Engineer: The target is a polymerase nucleotidyl transferase domain-containing protein from Rhodospirillales, possibly just one domain of it: MLKPGQVYVGEMKERRRPARGRPNVVDVTLRVPADKVEAVKSYAGRVSRQRQSITRDEVMAALRAHADIFRRFGVKGASLFGSVVRDEARPMSDVDLMVEFLPGQPGGLFRYVELKHALEGVLGRPVDLITKNNIKPRLKARILAECLPVFGDEVCEP

The starting binder is a 65-residue minibinder: DSRARRLLRKYKDALRSLPKGFDVEGFRDEFIEDFRRQMKEIGYSELTDEYIDDLEKAFNEVINR

Here is the predicted structure of the unmutated complex.
């Protein structure tokens, strides 16, 4: 049984990489400093998920399990839209998310980018983050019509 | 690169990361005022107008994509 701060170092049957095309799955064990274990696990998870489709229900569950992220950045409400809501997302499709912030939030451009990166970490794929107040007018009706709430106050209303 | 050029690069990268459904044109004034504030905080107020010209070019590229 591995202790905290240790990752299994094991022999792999094959260590080659394909030139391109199909991924191979292998077990890897590494020795890492204890304060880096979560960073390494997070990176490995993100790389592994890059080759998989994600369903609407998986996105919903992941976002709801990490609702503290929305609170930390002053998000009043958040909703999914786009291909994930329609269950038409392809492998490596961006996750489309619309948010509304509490007044005075998120506290500048870099806080907005930090929120985007945190959500990408949770979902293991790119997130297209828009705000309700910054939607191109001609797209607004379509986005609100397919909107699916995931956090906080309803943002799908006009 | 200097701190000011690094800051300018960060703003251009952030602008280019905005999705196509984002109303970049409606966001312009808020974005530029945030940049002015940050340039003032690092002591480079005198270079701000020159750098804003560069940001405006990046805005036009993103708006027209």
């Amino acid at each position: 049984m591995l202790k905290p701060g240790q990752v299994y170092v094991g022999e792999m049957k094959e260590r080659r990489r394909p030139a391109r095309g199909r991924p191979n799955v292998v077990d890897v064990t590494l020795r890492v400093p204890a304060d880096k274990v979560e960073a390494v696990k997070s990176y490995a998870g993100r790389v592994s998920r890059q080759r998989q489709s994600i369903t609407r229900d998986e996105v919903m569950a992941a976002l709801r399990a990490h609702a503290d992220i929305f609170r930390r950045f002053g998000v009043k409400g958040a909703s999914l839209f786009g291909s994930v809501v329609r269950d038409e997302a392809r492998p490596m499709s961006d996750v489309d998310l619309m948010v509304e912030f509490l007044p005075g939030q998120p506290g500048g451009l870099f806080r907005y980018v930090e929120l985007k990166h945190a959500l990408e970490g949770v979902l293991g794929r790119p997130v297209d983050l828009i705000t309700k107040n910054n939607i191109k007018p001609r797209l607004k009706a379509r986005i609100l019509a397919e909107c699916l709430p995931v956090f906080g106050d309803e943002v799908c209303e006009p | 690169d200097s701190r000011a050029r690094r800051l300018l690069r960060k703003y251009k990268d952030a602008l280019r990361s905005l999705p196509k459904g984002f109303d970049v044109e409606g966001f312009r004034d808020e974005f530029i005022e945030d940049f002015r504030r940050q340039m003032k905080e690092i002591g480079y107020s005198e270079l701000t107008d020159e750098y804003i010209d560069d940001l405006e070019k990046a805005f036009n590229e993103v708006i027209n994509r």

Where do they meet?

Analyst: The target offers a helical patch around Leu109, Phe110 and Tyr112, a strand from Asp128 to Ile130, and a stretch including Asn134 and Lys136. The binder's first helix lies against the patch through Leu7, Lys10, Tyr11 and Ala14. Its following loop, Leu18 to Asp23, reaches Tyr112 and the strand and hydrogen-bonds to Asn134 and Lys136. Nothing here is measured: all structures and effects on binding are model predictions.

Engineer: The first trial is G21W/D34M, in the binder's loop and second helix. How does it fare?

Analyst: The pair is predicted to be deleterious. Beforehand, Gly21 forms a backbone-to-backbone hydrogen bond with the target's Lys136, and Asp34 grazes Gly108 and Leu109. Afterwards the binder cannot be placed reliably. Tryptophan may strain a loop shaped around glycine, but the two swaps cannot be separated.

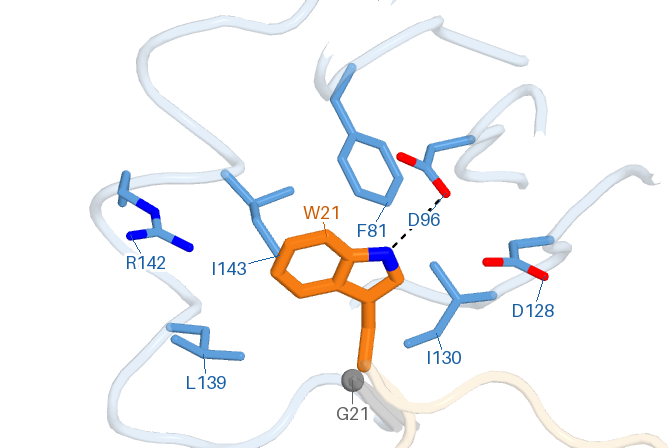
G21W near the target's Asp128, Ile130 and Leu139, with the old side chain gray, the new one orange and target residues blue. Each close-up shows one of several predicted models, with close polar atoms joined by dashes; the text counts only contacts that most of the models share.

Engineer: What about F31Y, in the second helix?

Analyst: The modelled interaction gets weaker. Phe31 has no consistent contact with the target in the starting design, and the variant's placement is uncertain, so contacts do not explain this. Perhaps the added hydroxyl disturbs the binder's own packing.

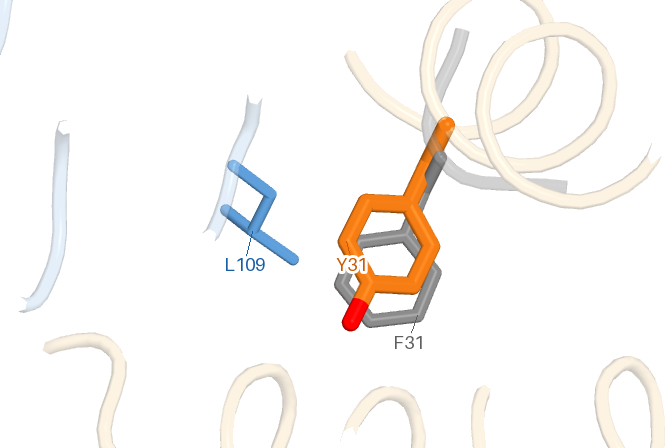
F31Y beside the target's Leu109.

Engineer: And L18Y, in the loop?

Analyst: It is predicted to be harmful. Leu18 rests against the target's Tyr112, whereas the tyrosine variant finds no dependable arrangement. A longer, rigid ring with a polar tip may not fit where leucine does.

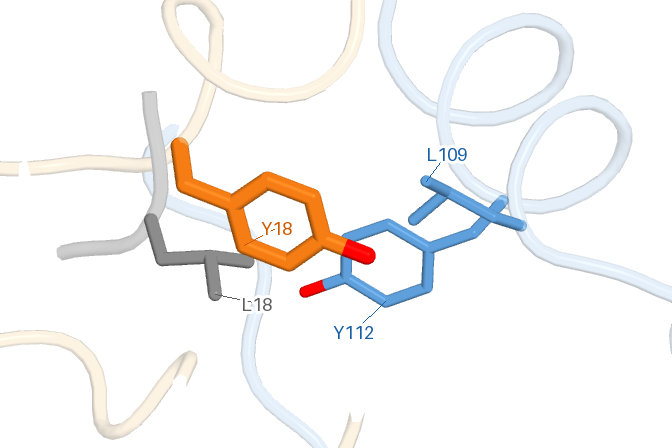
L18Y with the target's Leu109 and Tyr112.

Engineer: What does Y11H do in the first helix?

Analyst: It weakens the modelled interaction. Tyr11 lies across the target's Leu109 and Phe110; with histidine, the docking becomes uncertain. The smaller, more polar ring probably covers those hydrophobic side chains less well.

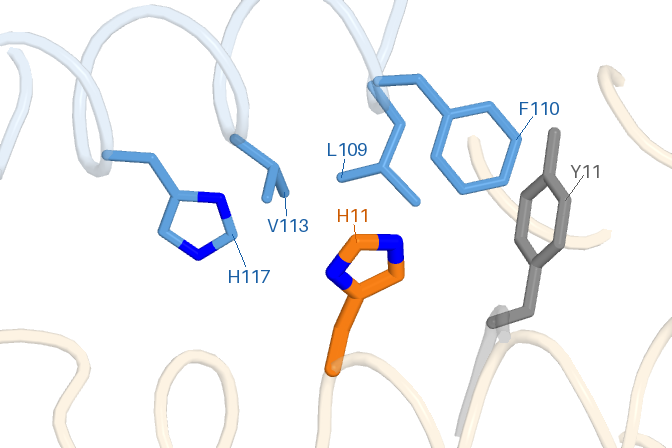
Y11H, laid onto the earlier design's pose, near the target's Leu109, Phe110 and Val113.

Engineer: How about A14S/F22I, in the first helix and loop?

Analyst: Together they are predicted to be neutral, so the starting design remains the incumbent, the best so far. The binder sits differently, though. Ala14 packs against the target's Leu109, while Ser14 only brushes Leu109 and Phe110. Phe22 contacts Tyr112 and Asn134, while Ile22 meets Val113 instead. With that shift, a tie does not show that either swap is harmless in the original arrangement.

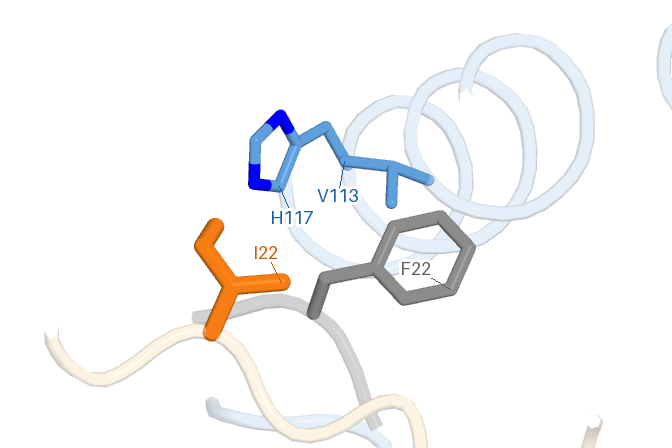
F22I near the target's Val113 and His117, with the old binder laid onto the new pose.

Engineer: What happens with F22V alone?

Analyst: That swap is predicted to be deleterious. Phe22 spans the target's Tyr112 and Asn134, and the valine variant has no trustworthy placement. Valine is hydrophobic too, but probably too short to replace the ring.

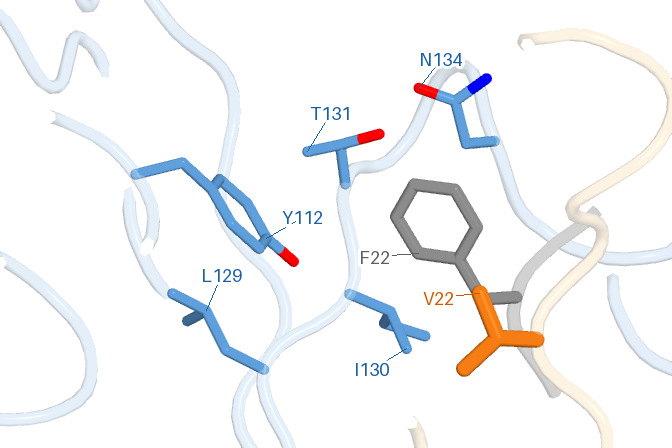
F22V, laid onto the earlier design's pose, near the target's Tyr112, Leu129 and Asn134.

Engineer: And A14S alone?

Analyst: It is predicted to be beneficial, and joins the incumbent. Where alanine contacts the target's Leu109, serine contacts both Leu109 and Phe110. The binder's Asp34 also gains a hydrogen bond to the backbone of Leu109. Serine is small enough for close packing and may settle the helices more favorably against the patch.

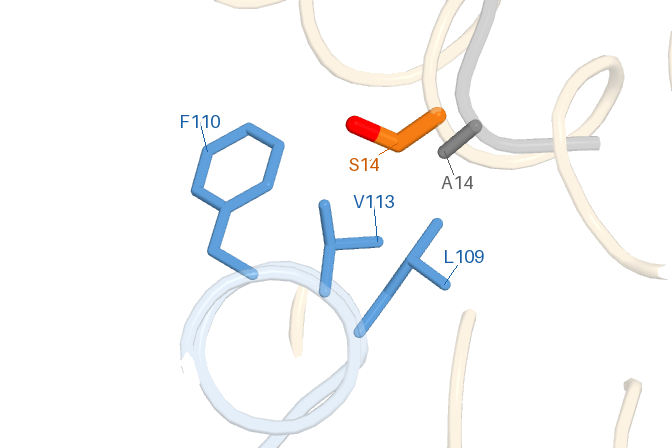
A14S with the target's Leu109, Phe110 and Val113.

Engineer: What comes of K20R, in the loop?

Analyst: The modelled interaction gets much stronger, and Arg20 is carried forward. Lysine and arginine both make a backbone hydrogen bond to the target's Lys136, so the contacts leave the gain unexplained. Arginine keeps the positive charge and might influence the loop's shape, but that is conjecture.

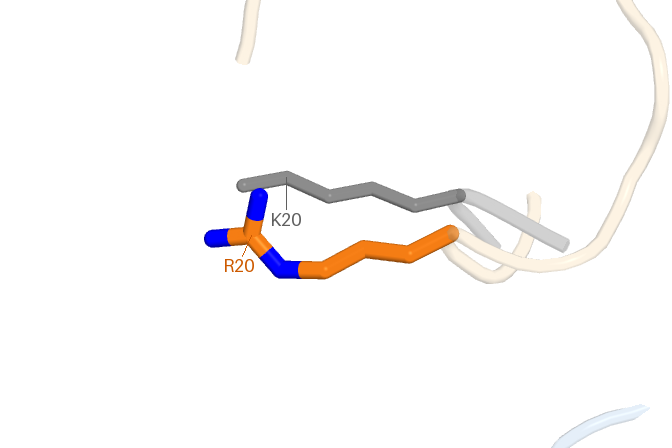
K20R, with no target residue close enough to be drawn.

Engineer: How does Q38K fare, in the second helix?

Analyst: It is predicted to be very harmful. Lysine lies against the target's Phe110, as the incumbent's glutamine does. Farther away, the binder's Gly21 loses its backbone bond with Lys136 and Phe27 loses contact with Asn133, although Asp23 gains packing against Asn134. A new charge beside the hydrophobic patch may shift the binder enough to loosen its loop.

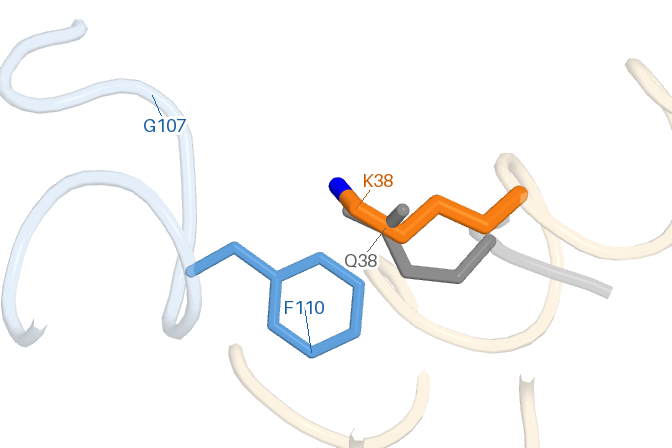
Q38K beside the target's Gly107 and Phe110.

Engineer: And L15A, in the first helix?

Analyst: The modelled interaction becomes far weaker. In the incumbent, Leu15 presses against the target's Leu109; with alanine, no reliable complex emerges. Trimming the side chain to a methyl group likely leaves a gap in the hydrophobic packing.

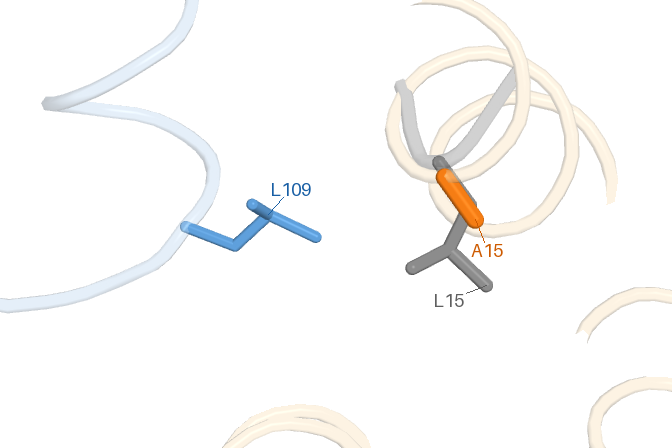
L15A next to the target's Leu109.

Engineer: What does F22I do on the present incumbent?

Analyst: It is predicted to be strongly deleterious. The incumbent's Phe22 sits against the target's Tyr112 and Asn134, and the variant's position is unresolved. Ser14 and Ile22 tied earlier, but in another arrangement, without Arg20 and against a weaker incumbent. Branched isoleucine seems a poor stand-in for a flat ring at this spot.

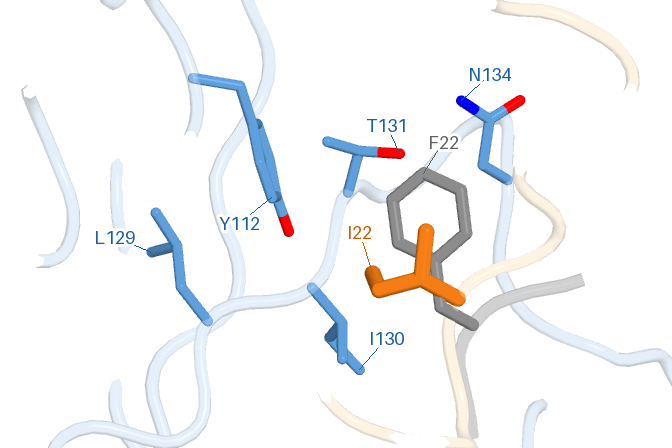
F22I among the target's Tyr112, Leu129, Ile130 and Asn134.

Engineer: What about Y11K, in the first helix?

Analyst: This greatly weakens the modelled interaction. Tyr11 covers the target's Leu109 and Phe110, and lysine leaves the binding arrangement in doubt. Taken with histidine, this suggests the patch prefers a broad aromatic face to a more polar or charged side chain.

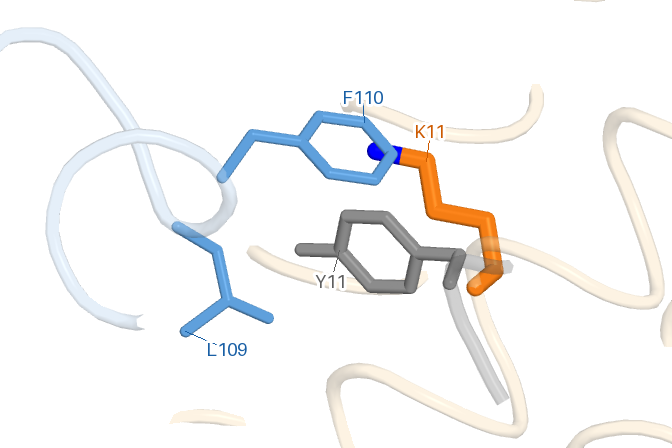
Y11K with the target's Leu109 and Phe110.

Engineer: How does L7V/K10R do, also in the first helix?

Analyst: The pair is predicted to be helpful, and both swaps enter the incumbent. Both positions contact the target's Phe110 before and after, and Arg10 adds a salt bridge with Glu114. Arginine's long stem can lie along a ring while its charged tip reaches an acid. That is a plausible source of the gain, but neither swap is tried alone.

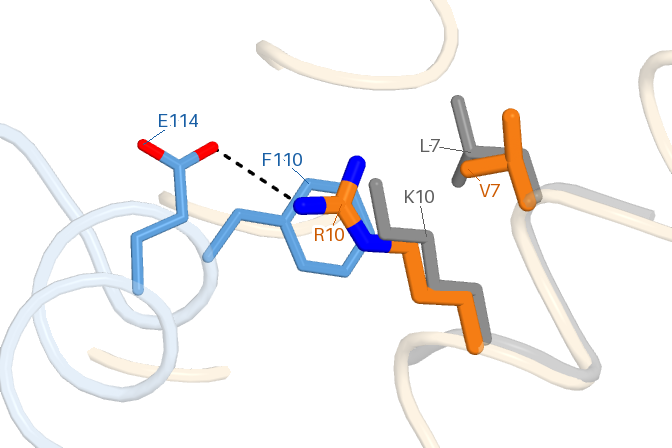
L7V/K10R with the target's Phe110 and Glu114.

Engineer: And F22M, in the loop?

Analyst: It is predicted to be highly harmful. Phenylalanine nestles against the target's Tyr112 and Asn134, while methionine yields no convincing placement. Methionine has length and hydrophobicity, so the ring's flatness and rigidity probably matter too.

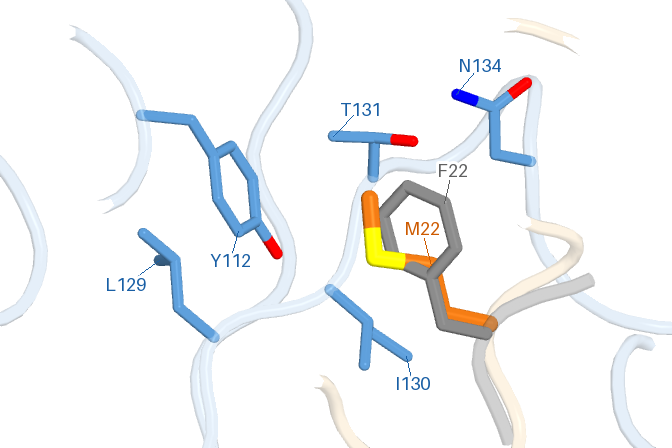
F22M near the target's Tyr112, Ile130 and Asn134.

Engineer: What about the combination R10L/F22M?

Analyst: The modelled interaction is much weaker than the incumbent's, and the docking is uncertain. Leucine cannot form Arg10's salt bridge with the target's Glu114, whatever it does against Phe110, and methionine again removes the ring beside Tyr112 and Asn134. F22M alone already causes a large loss, so leucine's share is unknown.

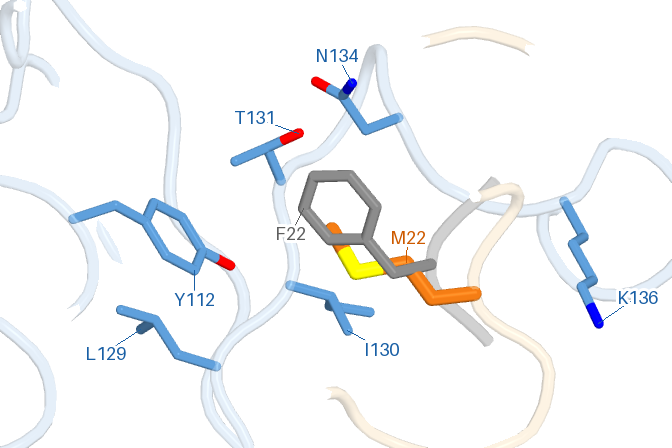
F22M, laid onto the earlier design's pose, near the target's Tyr112, Asn134 and Lys136.

Engineer: What happens with L15R/F22H, in the first helix and loop?

Analyst: They are predicted to be severely deleterious, and the binder has no settled position. Arginine puts a charge where Leu15 meets the target's Leu109. Histidine puts a smaller, polar ring where Phe22 meets Tyr112 and Asn134. Either could spoil the packing, and this trial cannot apportion the loss.

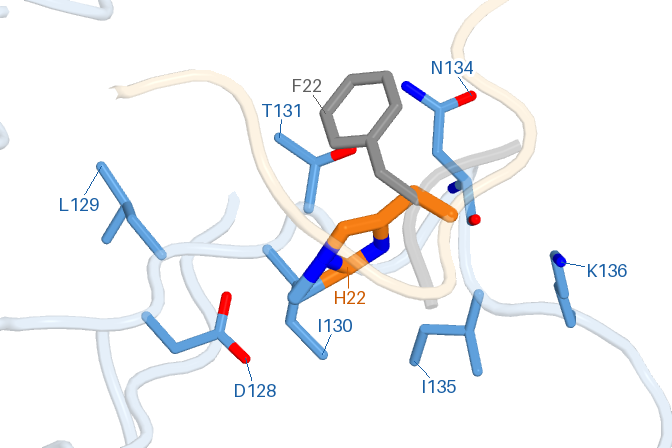
F22H with the target's Leu129, Ile130, Asn134 and Lys136.

Engineer: And G26A, in the second helix?

Analyst: The modelled interaction weakens sharply. Gly26 makes no lasting target contact, and the variant cannot be placed with confidence, so the cause is unclear. Even a methyl group might crowd this spot or alter the way the loop enters the helix.

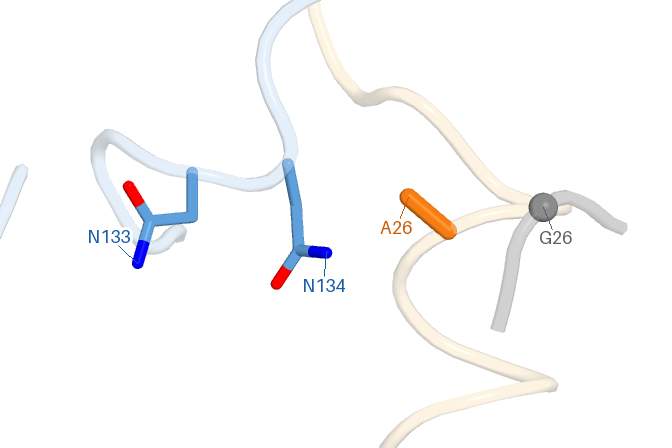
G26A near the target's Asn133 and Asn134.

Engineer: Which design comes out best overall?

Analyst: It is L7V/K10R/A14S/K20R, with a confidently modelled interface and predicted binding far better than the start: DSRARRVLRRYKDSLRSLPRGFDVEGFRDEFIEDFRRQMKEIGYSELTDEYIDDLEKAFNEVINR

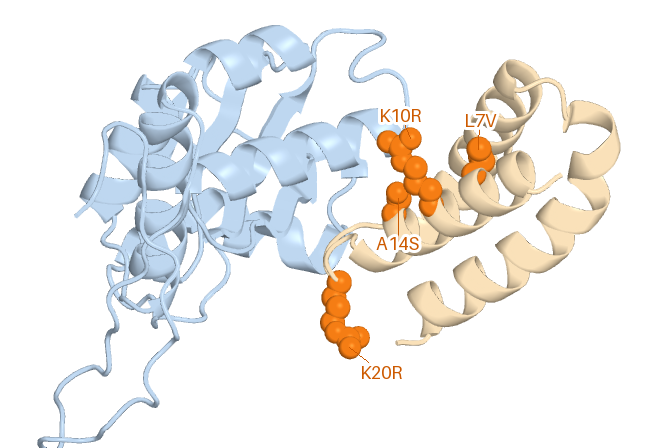
The whole final complex, with the target pale blue, the binder pale orange and side chains that differ from the start as orange spheres.

Engineer: So what does this target want from a binder?

Analyst: The predictions favor close, mostly hydrophobic cover for the target's Leu109 and Phe110. On the binder, that means an aromatic Tyr11, full-sized leucines at 15 and 18, and a small Ser14. Phe31 joins in against Leu109, Val7 and an uncharged Gln38 meet Phe110, and Asp34 hydrogen-bonds to Leu109's backbone. At the edge, Arg10 pairs with the target's Glu114, though its benefit is seen only together with Val7.

In the binder's loop, they favor Phe22 against the target's Tyr112 and Asn134, with Pro19 on the strand and backbone hydrogen bonds from Gly21 to Lys136 and from Asp23 to Asn134. Arginine is much preferred to lysine at 20, for reasons the contacts do not reveal.

They disfavor histidine or lysine at binder position 11, alanine at 15, tyrosine at 18 or 31, lysine at 38 and aliphatic replacements for Phe22. They also favor leaving Gly26 alone, although it makes no consistent contact with the target.